Designing a minibinder for a tRNA-splicing endonuclease

The starting design is an 81-residue helical binder that rests its second and third helices on a largely helical patch of the tRNA-splicing endonuclease (endA) from Methanosarcina mazei.

Target sequence: MNLLKTQLKGDRVLAGKEAVAELYKTGYFGRPKDDGLELSLVEAAYLQSRGKLDIELEGKLLGFRAFFEQASLRQQNFELKYIVYKDLKERGYYVQPSAADFRVYPRGSHPGKSAAKIFVHVLSERQPLSVKLLQESVASAENVHKQFILAVVDEESDLTFYEIKSASPKGEMPEPFPAVKADATFLEDRVIAWDAEASGALYSRGFYGKMLDPERLQLSLVESLYLFSRGVIVVRDRKGKIFSFDEFVEKASEIEGSFLRKYSAYKALRDSGHVVKTGFKFGTHFRVYRKVESIEKIPHSEYLVNVIPEDYEFRLPVMSGAVRLANSVRKRMLFAVEKGEEVEYLDIGRVKM

Starting design: SPEVQEEIQKLLKEIQDLAKRAQEMGDPRAARLVQFLARAIKLFLERLLETGDELLLELAKQFIKRLEQRVKQLEQQAEEG

Predicted starting complex, target first:
Amino acid sequence: MNLLKTQLKGDRVLAGKEAVAELYKTGYFGRPKDDGLELSLVEAAYLQSRGKLDIELEGKLLGFRAFFEQASLRQQNFELKYIVYKDLKERGYYVQPSAADFRVYPRGSHPGKSAAKIFVHVLSERQPLSVKLLQESVASAENVHKQFILAVVDEESDLTFYEIKSASPKGEMPEPFPAVKADATFLEDRVIAWDAEASGALYSRGFYGKMLDPERLQLSLVESLYLFSRGVIVVRDRKGKIFSFDEFVEKASEIEGSFLRKYSAYKALRDSGHVVKTGFKFGTHFRVYRKVESIEKIPHSEYLVNVIPEDYEFRLPVMSGAVRLANSVRKRMLFAVEKGEEVEYLDIGRVKM
Amino acid sequence: SPEVQEEIQKLLKEIQDLAKRAQEMGDPRAARLVQFLARAIKLFLERLLETGDELLLELAKQFIKRLEQRVKQLEQQAEEG
């Protein structure tokens, strides 16, 4: 049986018209052109490894090793893309390489039956992942109603897949009570509210802070600024002088690294109707509740949240650890991306393909 | 009171003007801080409209004065550097 002859040119492998019938119509490999079939480098490597075609460069037949080395020089991350392409093909997916990495059809579907529903981007665990580029990729996929999946290849060539979505979390809590003139004092690294009635209402109805005793409420710095900015509390120093917002922010920033970034997410989550508490026990900035009806029966929180700047670059082992921890406690992992005073959310979860 | 409402509108305009001056600086971090502080004072004034508490009005005036001093300092640094 004669194998299909093909030619390596640039970052493509070109085959004659007979390849359309043998490869495209039977398996949807490549892209039909006027004079034949154009294959991506990963498709060509996969088909060569299965004995479906021969590849020539400048009249010389290339074996698999020689072609693989040529492809590696011609395409960034070729080795990682081949590993992912081969795995998805062996799982039974139809996979279409594109200018992005891959368009993938759901199980039981193919190009002749439906549109591709999944975009897959390929990275090594060692490569940084720009949050800005990630947000753009996710938005592009969502604009055309596609799922976005990140395929991470580790040093042993094992694959982990993450689904990444934009999110707009909304809670069901009513507006906080106005407790005008509840006096509070900034002491060391936290704030104490002194008024028993206001403290009780803030704790039992707003789920702010923690009662220091039956009459006094201890507040975190983000909780304090939120309530202070709304006139619910007035914050004083030890000498009784009322903080300005500038003075409060300056002192809080000396105590907490990235205070304003953390606060922007706190405010956004509270403003959208959530109860927000420290996530320290989970290694995150916040744990977030969609609704809490009483202090005596607190439900499981729905989200863990980490706040990141818009120019952030994920280190994939750190991202993987955060996502794994959230899953182990049955929560969603959100990354709150600070853009000025606005916040955009990425929901990152591990999925099985 | 109509007199309090008129004064609050004047203060809101002052805050808006300070935030606009911050946007015209060449320092994005300074502009973001000033806009954050201006929004905090605005929310405080909106609370005053709901409650009519004259203490909040006096505090808002003090906060605006401090913000104006901060904006002047930042503008002066931008001209020197």

Every structure and binding outcome here is a prediction, with no measurement behind it.

Residues numbered up to 81 below belong to the binder, and higher numbers to the target. Binder L37, A40, I41, F44 and F63 gather around target F245, while F36 lies against L225, L260 and Y263. Salt bridges border this hydrophobic core: R39 with E341, D53 with K181, and both R66 and R70 with D246. Each candidate is made from the running best and compared with it.

1. What do A to G at position 40, F to L at 44 and F to W at 63 do to binding? They are predicted to impair it. All three original residues touch target F245, and the candidate cannot be placed reliably. Glycine may loosen helix 2, and the resized side chains may fit poorly, but no single swap can be blamed. The starting design stays.

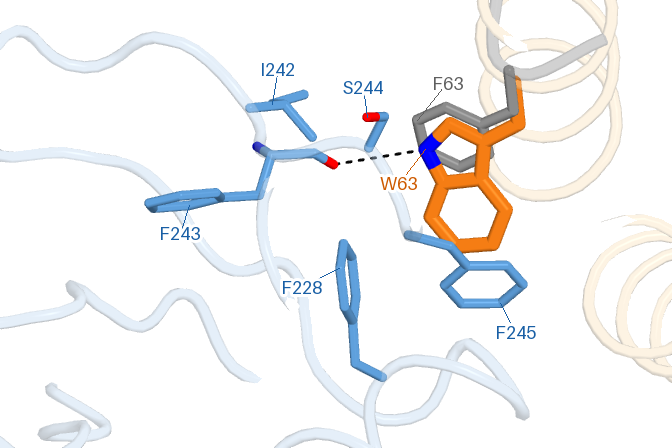
F to W at position 63 near target F228, S244 and F245, with the old side chain gray, the new one orange and target residues blue. These views use one predicted model apiece and draw its polar contacts as dashes; only those that persist from model to model count as bonds in the text.

2. After R to N at position 39, R to M at 47 and R to K at both 66 and 70, how well does this binder bind? Probably less well than before. R47 hydrogen-bonds to the backbone of target P178, and the other arginines form salt bridges. Disturbing these links may be the cost, although the new pose is too uncertain to tell. The swaps are dropped.

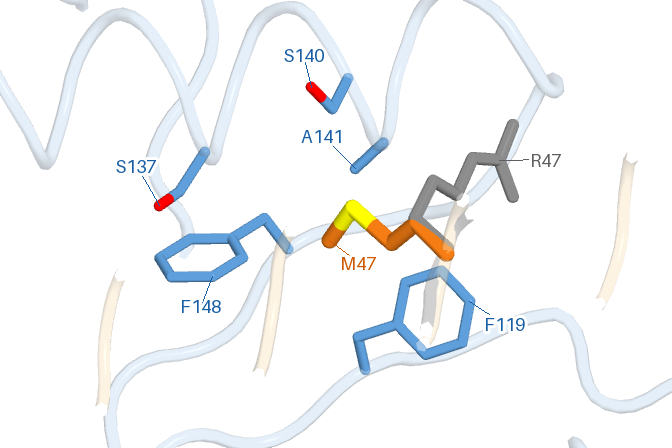
R to M at position 47, with the old binder laid onto the new pose, near target F119, S137 and F148.

3. Do M to L at position 25, A to I at 40, L to E at 43, E to Y at 50 and L to M at 67 leave binding intact? Yes, and predicted binding improves greatly. On helix 2, I40 keeps the contact with target F245 and also reaches L225. Where L43 only grazed S229 and K267, E43 forms salt bridges with R230 and K267, though it lies near the like-charged D271. The other three positions make no lasting contact. Elsewhere, L37 gains V249 and R39 loses its salt bridge. Fuller hydrophobic packing and charge pairing plausibly explain the gain, but no swap is isolated. All five enter the running best.

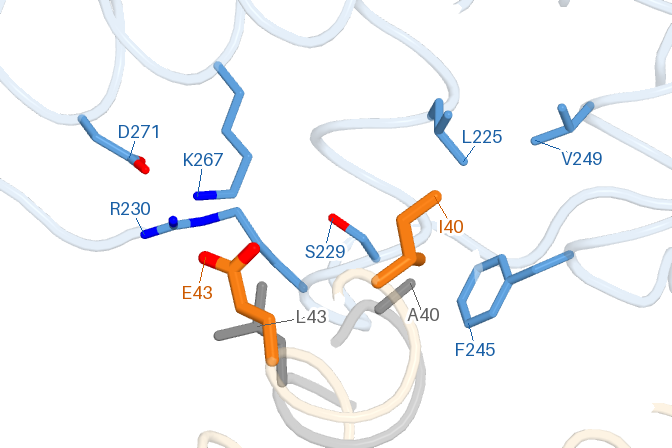
L to E at position 43 and A to I at 40, with target L225, R230, F245 and K267.

4. Should R to K at position 47 be avoided? Yes, predicted binding drops. Either side chain reaches from helix 2 to lie against target R230 despite their shared positive charge, so the contacts do not explain the loss. Arginine stays.

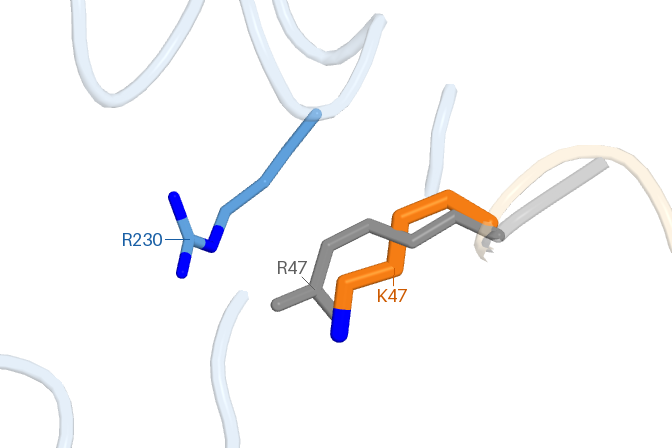
R to K at position 47 beside target R230.

5. How do R to M at position 29 and L to M at 49 affect binding? They have essentially no predicted effect. Neither helix 2 position holds the target before or after. Elsewhere, F44 and R47 gain hydrogen bonds to the target backbone, while R70 loses its bridge to D246. Neither swap is kept.

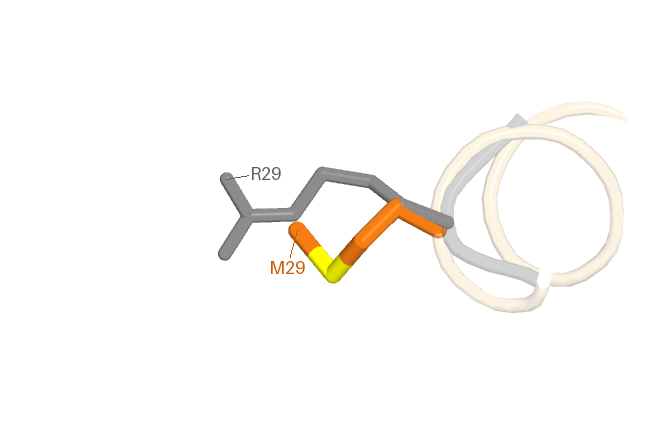
R to M at position 29, with no target residue close enough to draw.

6. After L to V at position 33, how well does the design bind? Probably about as well as before. This helix 2 leucine only brushes target V249 and L260, and valine brushes just L260, so there seems little to lose. The running best is unchanged.

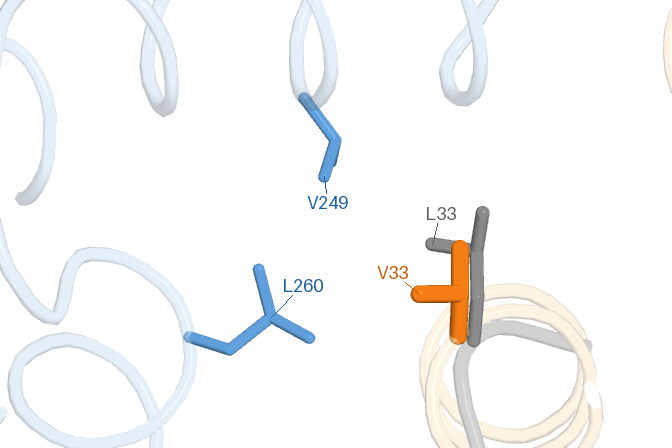
L to V at position 33 near target V249 and L260.

7. Do R to L at position 29, V to I at 34 and M to L at 67 leave binding intact? Yes, it is predicted to be essentially untouched. These sites on helices 2 and 3 have no stable target contact in either form, which may explain their tolerance. None is carried forward.

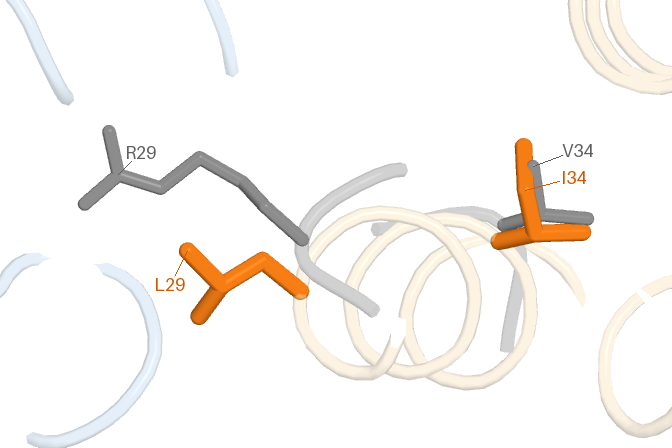
R to L at position 29 and V to I at 34, with no target residue nearby.

8. Should Q to K at position 23, together with M to L at 67, be avoided? No, the pair boosts predicted binding. Neither site, on helices 1 and 3 respectively, engages the target before or after, so contacts offer no explanation. L67 also appears in the neutral candidate 7, which points toward K23 without isolating it. Both join the running best.

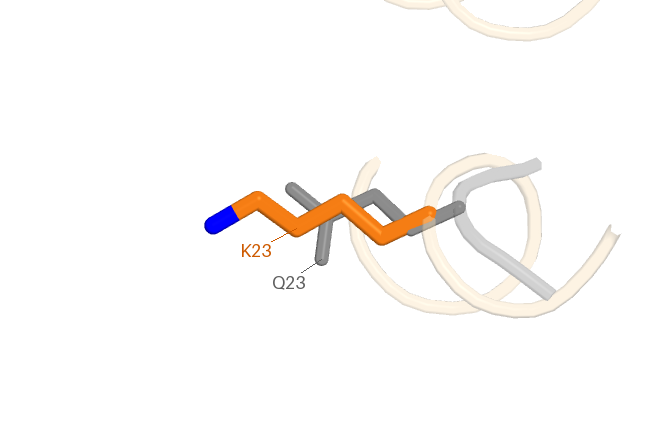
Q to K at position 23, with no target residue in drawing range.

9. What does F to Y at position 36 do to binding? Very little, by prediction. On helix 2, F36 nestles against target L225, V249, L260 and Y263. Tyrosine keeps only L260 of these, but touches and hydrogen-bonds to E338, apparently trading hydrophobic packing for a polar link. Phenylalanine stays.

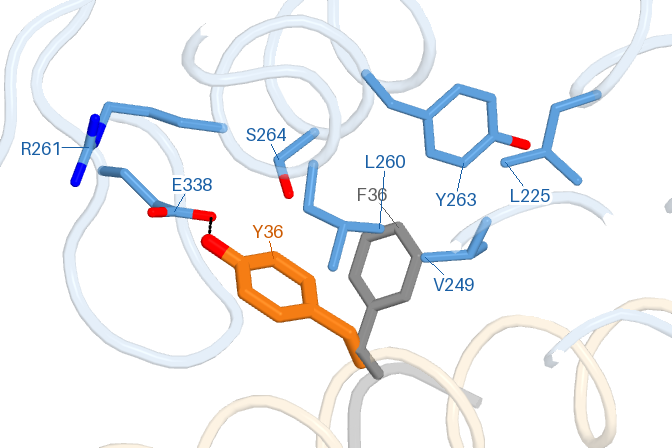
F to Y at position 36 among target L225, V249, L260, Y263 and E338.

10. After T to Y at position 51, how well does this binder bind? Probably much as before. Neither residue at this helix 2 site settles against the target in this comparison, and a new contact between binder L56 and target G231 brings no evident benefit. The swap is set aside.

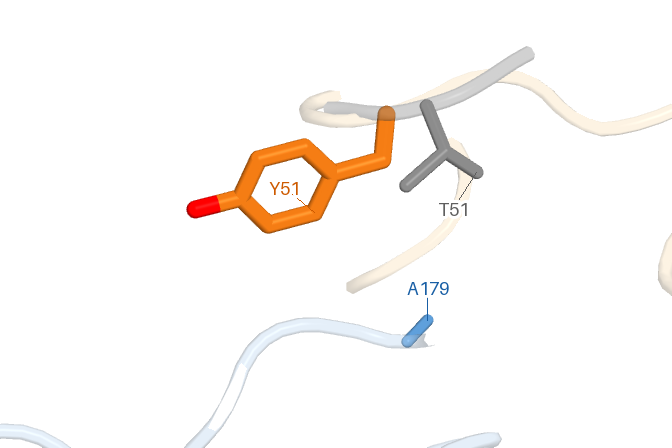
T to Y at position 51 near target A179.

11. Do R to M at position 39 and L to F at 55 leave binding intact? Yes, modelled binding hardly moves. On helix 2, M39 gives up target E341 and only skims Y263 and K267. On helix 3, F55 retains K181 and adds I242. Binder E43 also loses its bridge to K267, so gains and losses may cancel. The running best stands.

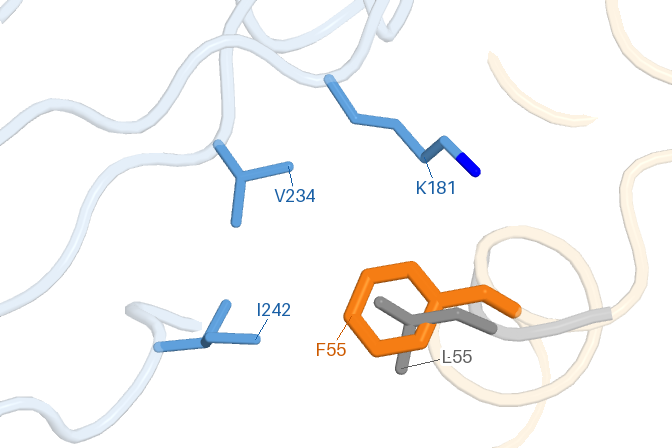
L to F at position 55 with target K181, V234 and I242.

12. Should R to L at position 39 be avoided? Not necessarily; it is predicted to be neutral. In the running best, arginine leans on target E341 without a salt bridge, and leucine does the same, suggesting that the charge is dispensable here. The swap is not adopted.

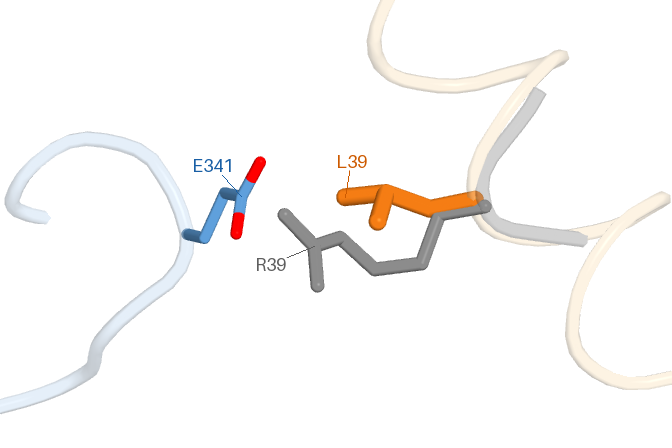
R to L at position 39 beside target E341.

13. How do Y to Q at position 50, T to Y at 51 and Q to R at 73 affect binding? They improve it slightly in the prediction. Unlike threonine, Y51 now rests on target loop residues P178 and A179, while positions 50 and 73 still lack lasting contacts. An aromatic ring suits proline and may help, but Y51 alone was neutral, so the credit belongs to the combination. This becomes the running best.

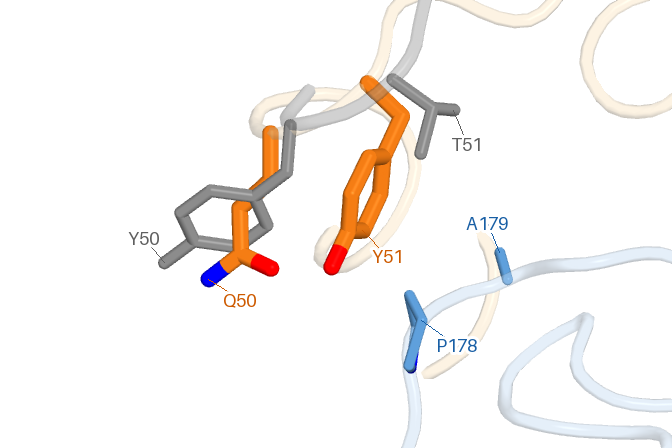
T to Y at position 51 and Y to Q at 50, with target P178 and A179.

14. After E to Q at position 43 and R to Y at 66, how well does the design bind? Probably far less well than before. Q43 hydrogen-bonds to target S229 in place of the salt bridges to R230 and K267. On helix 3, R66 bridged D246 and E247 and hydrogen-bonded to S244, whereas Y66 merely lies against S244. R70 also loses its bridge to E250. Lost charge pairing is the likely cause, though each swap's share is unknown. Both are dropped.

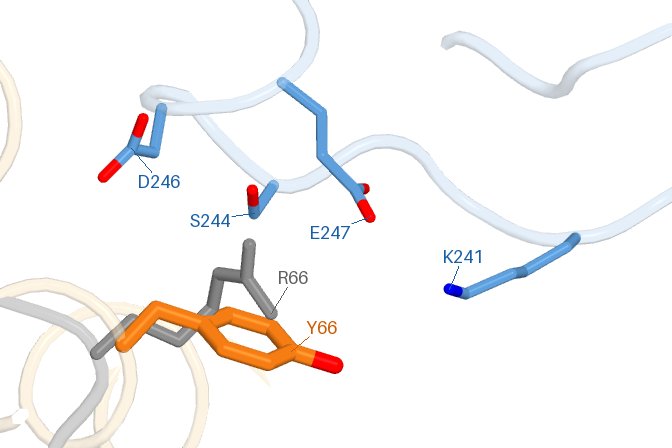
R to Y at position 66 with target K241, S244, D246 and E247.

The best design overall is candidate 13, which has a confidently modelled interface and is predicted to bind far better than the start. It carries K23, L25, I40, E43, Q50, Y51 and R73, with position 67 back to leucine.

Final design: SPEVQEEIQKLLKEIQDLAKRAKELGDPRAARLVQFLARIIKEFLERLLQYGDELLLELAKQFIKRLEQRVKRLEQQAEEG

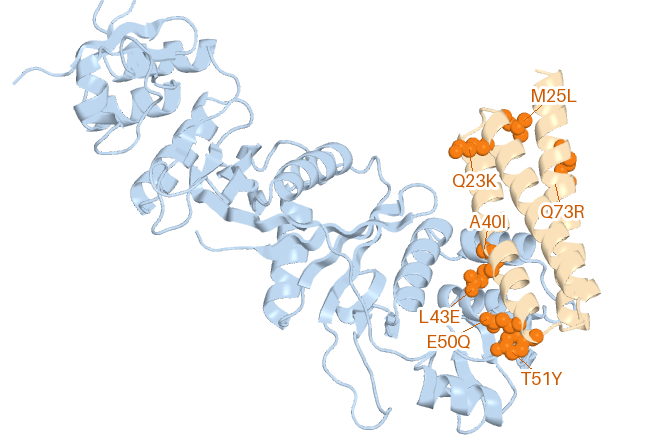
The final complex, with the target pale blue, the binder pale orange and side chains that differ from the start as orange spheres.

For this target, the predictions favor a hydrophobic center bordered by complementary charges. Binder L37, I40, I41, F44 and F63 surround target F245, with isoleucine at 40 also reaching L225. Either phenylalanine or tyrosine serves at 36 beside L260. At the border, the favored design has an acid at 43 facing R230 and K267, arginines at 66 and 70 facing D246, E247 and E250, and D53 paired with K181. Position 47 prefers arginine to lysine, while 33 and 39 tolerate the hydrophobic replacements tried. The predictions argue against combining glycine at 40 with resized side chains at 44 and 63, replacing the arginines at 39, 47, 66 and 70 all at once, and especially removing the charges at 43 and 66 together.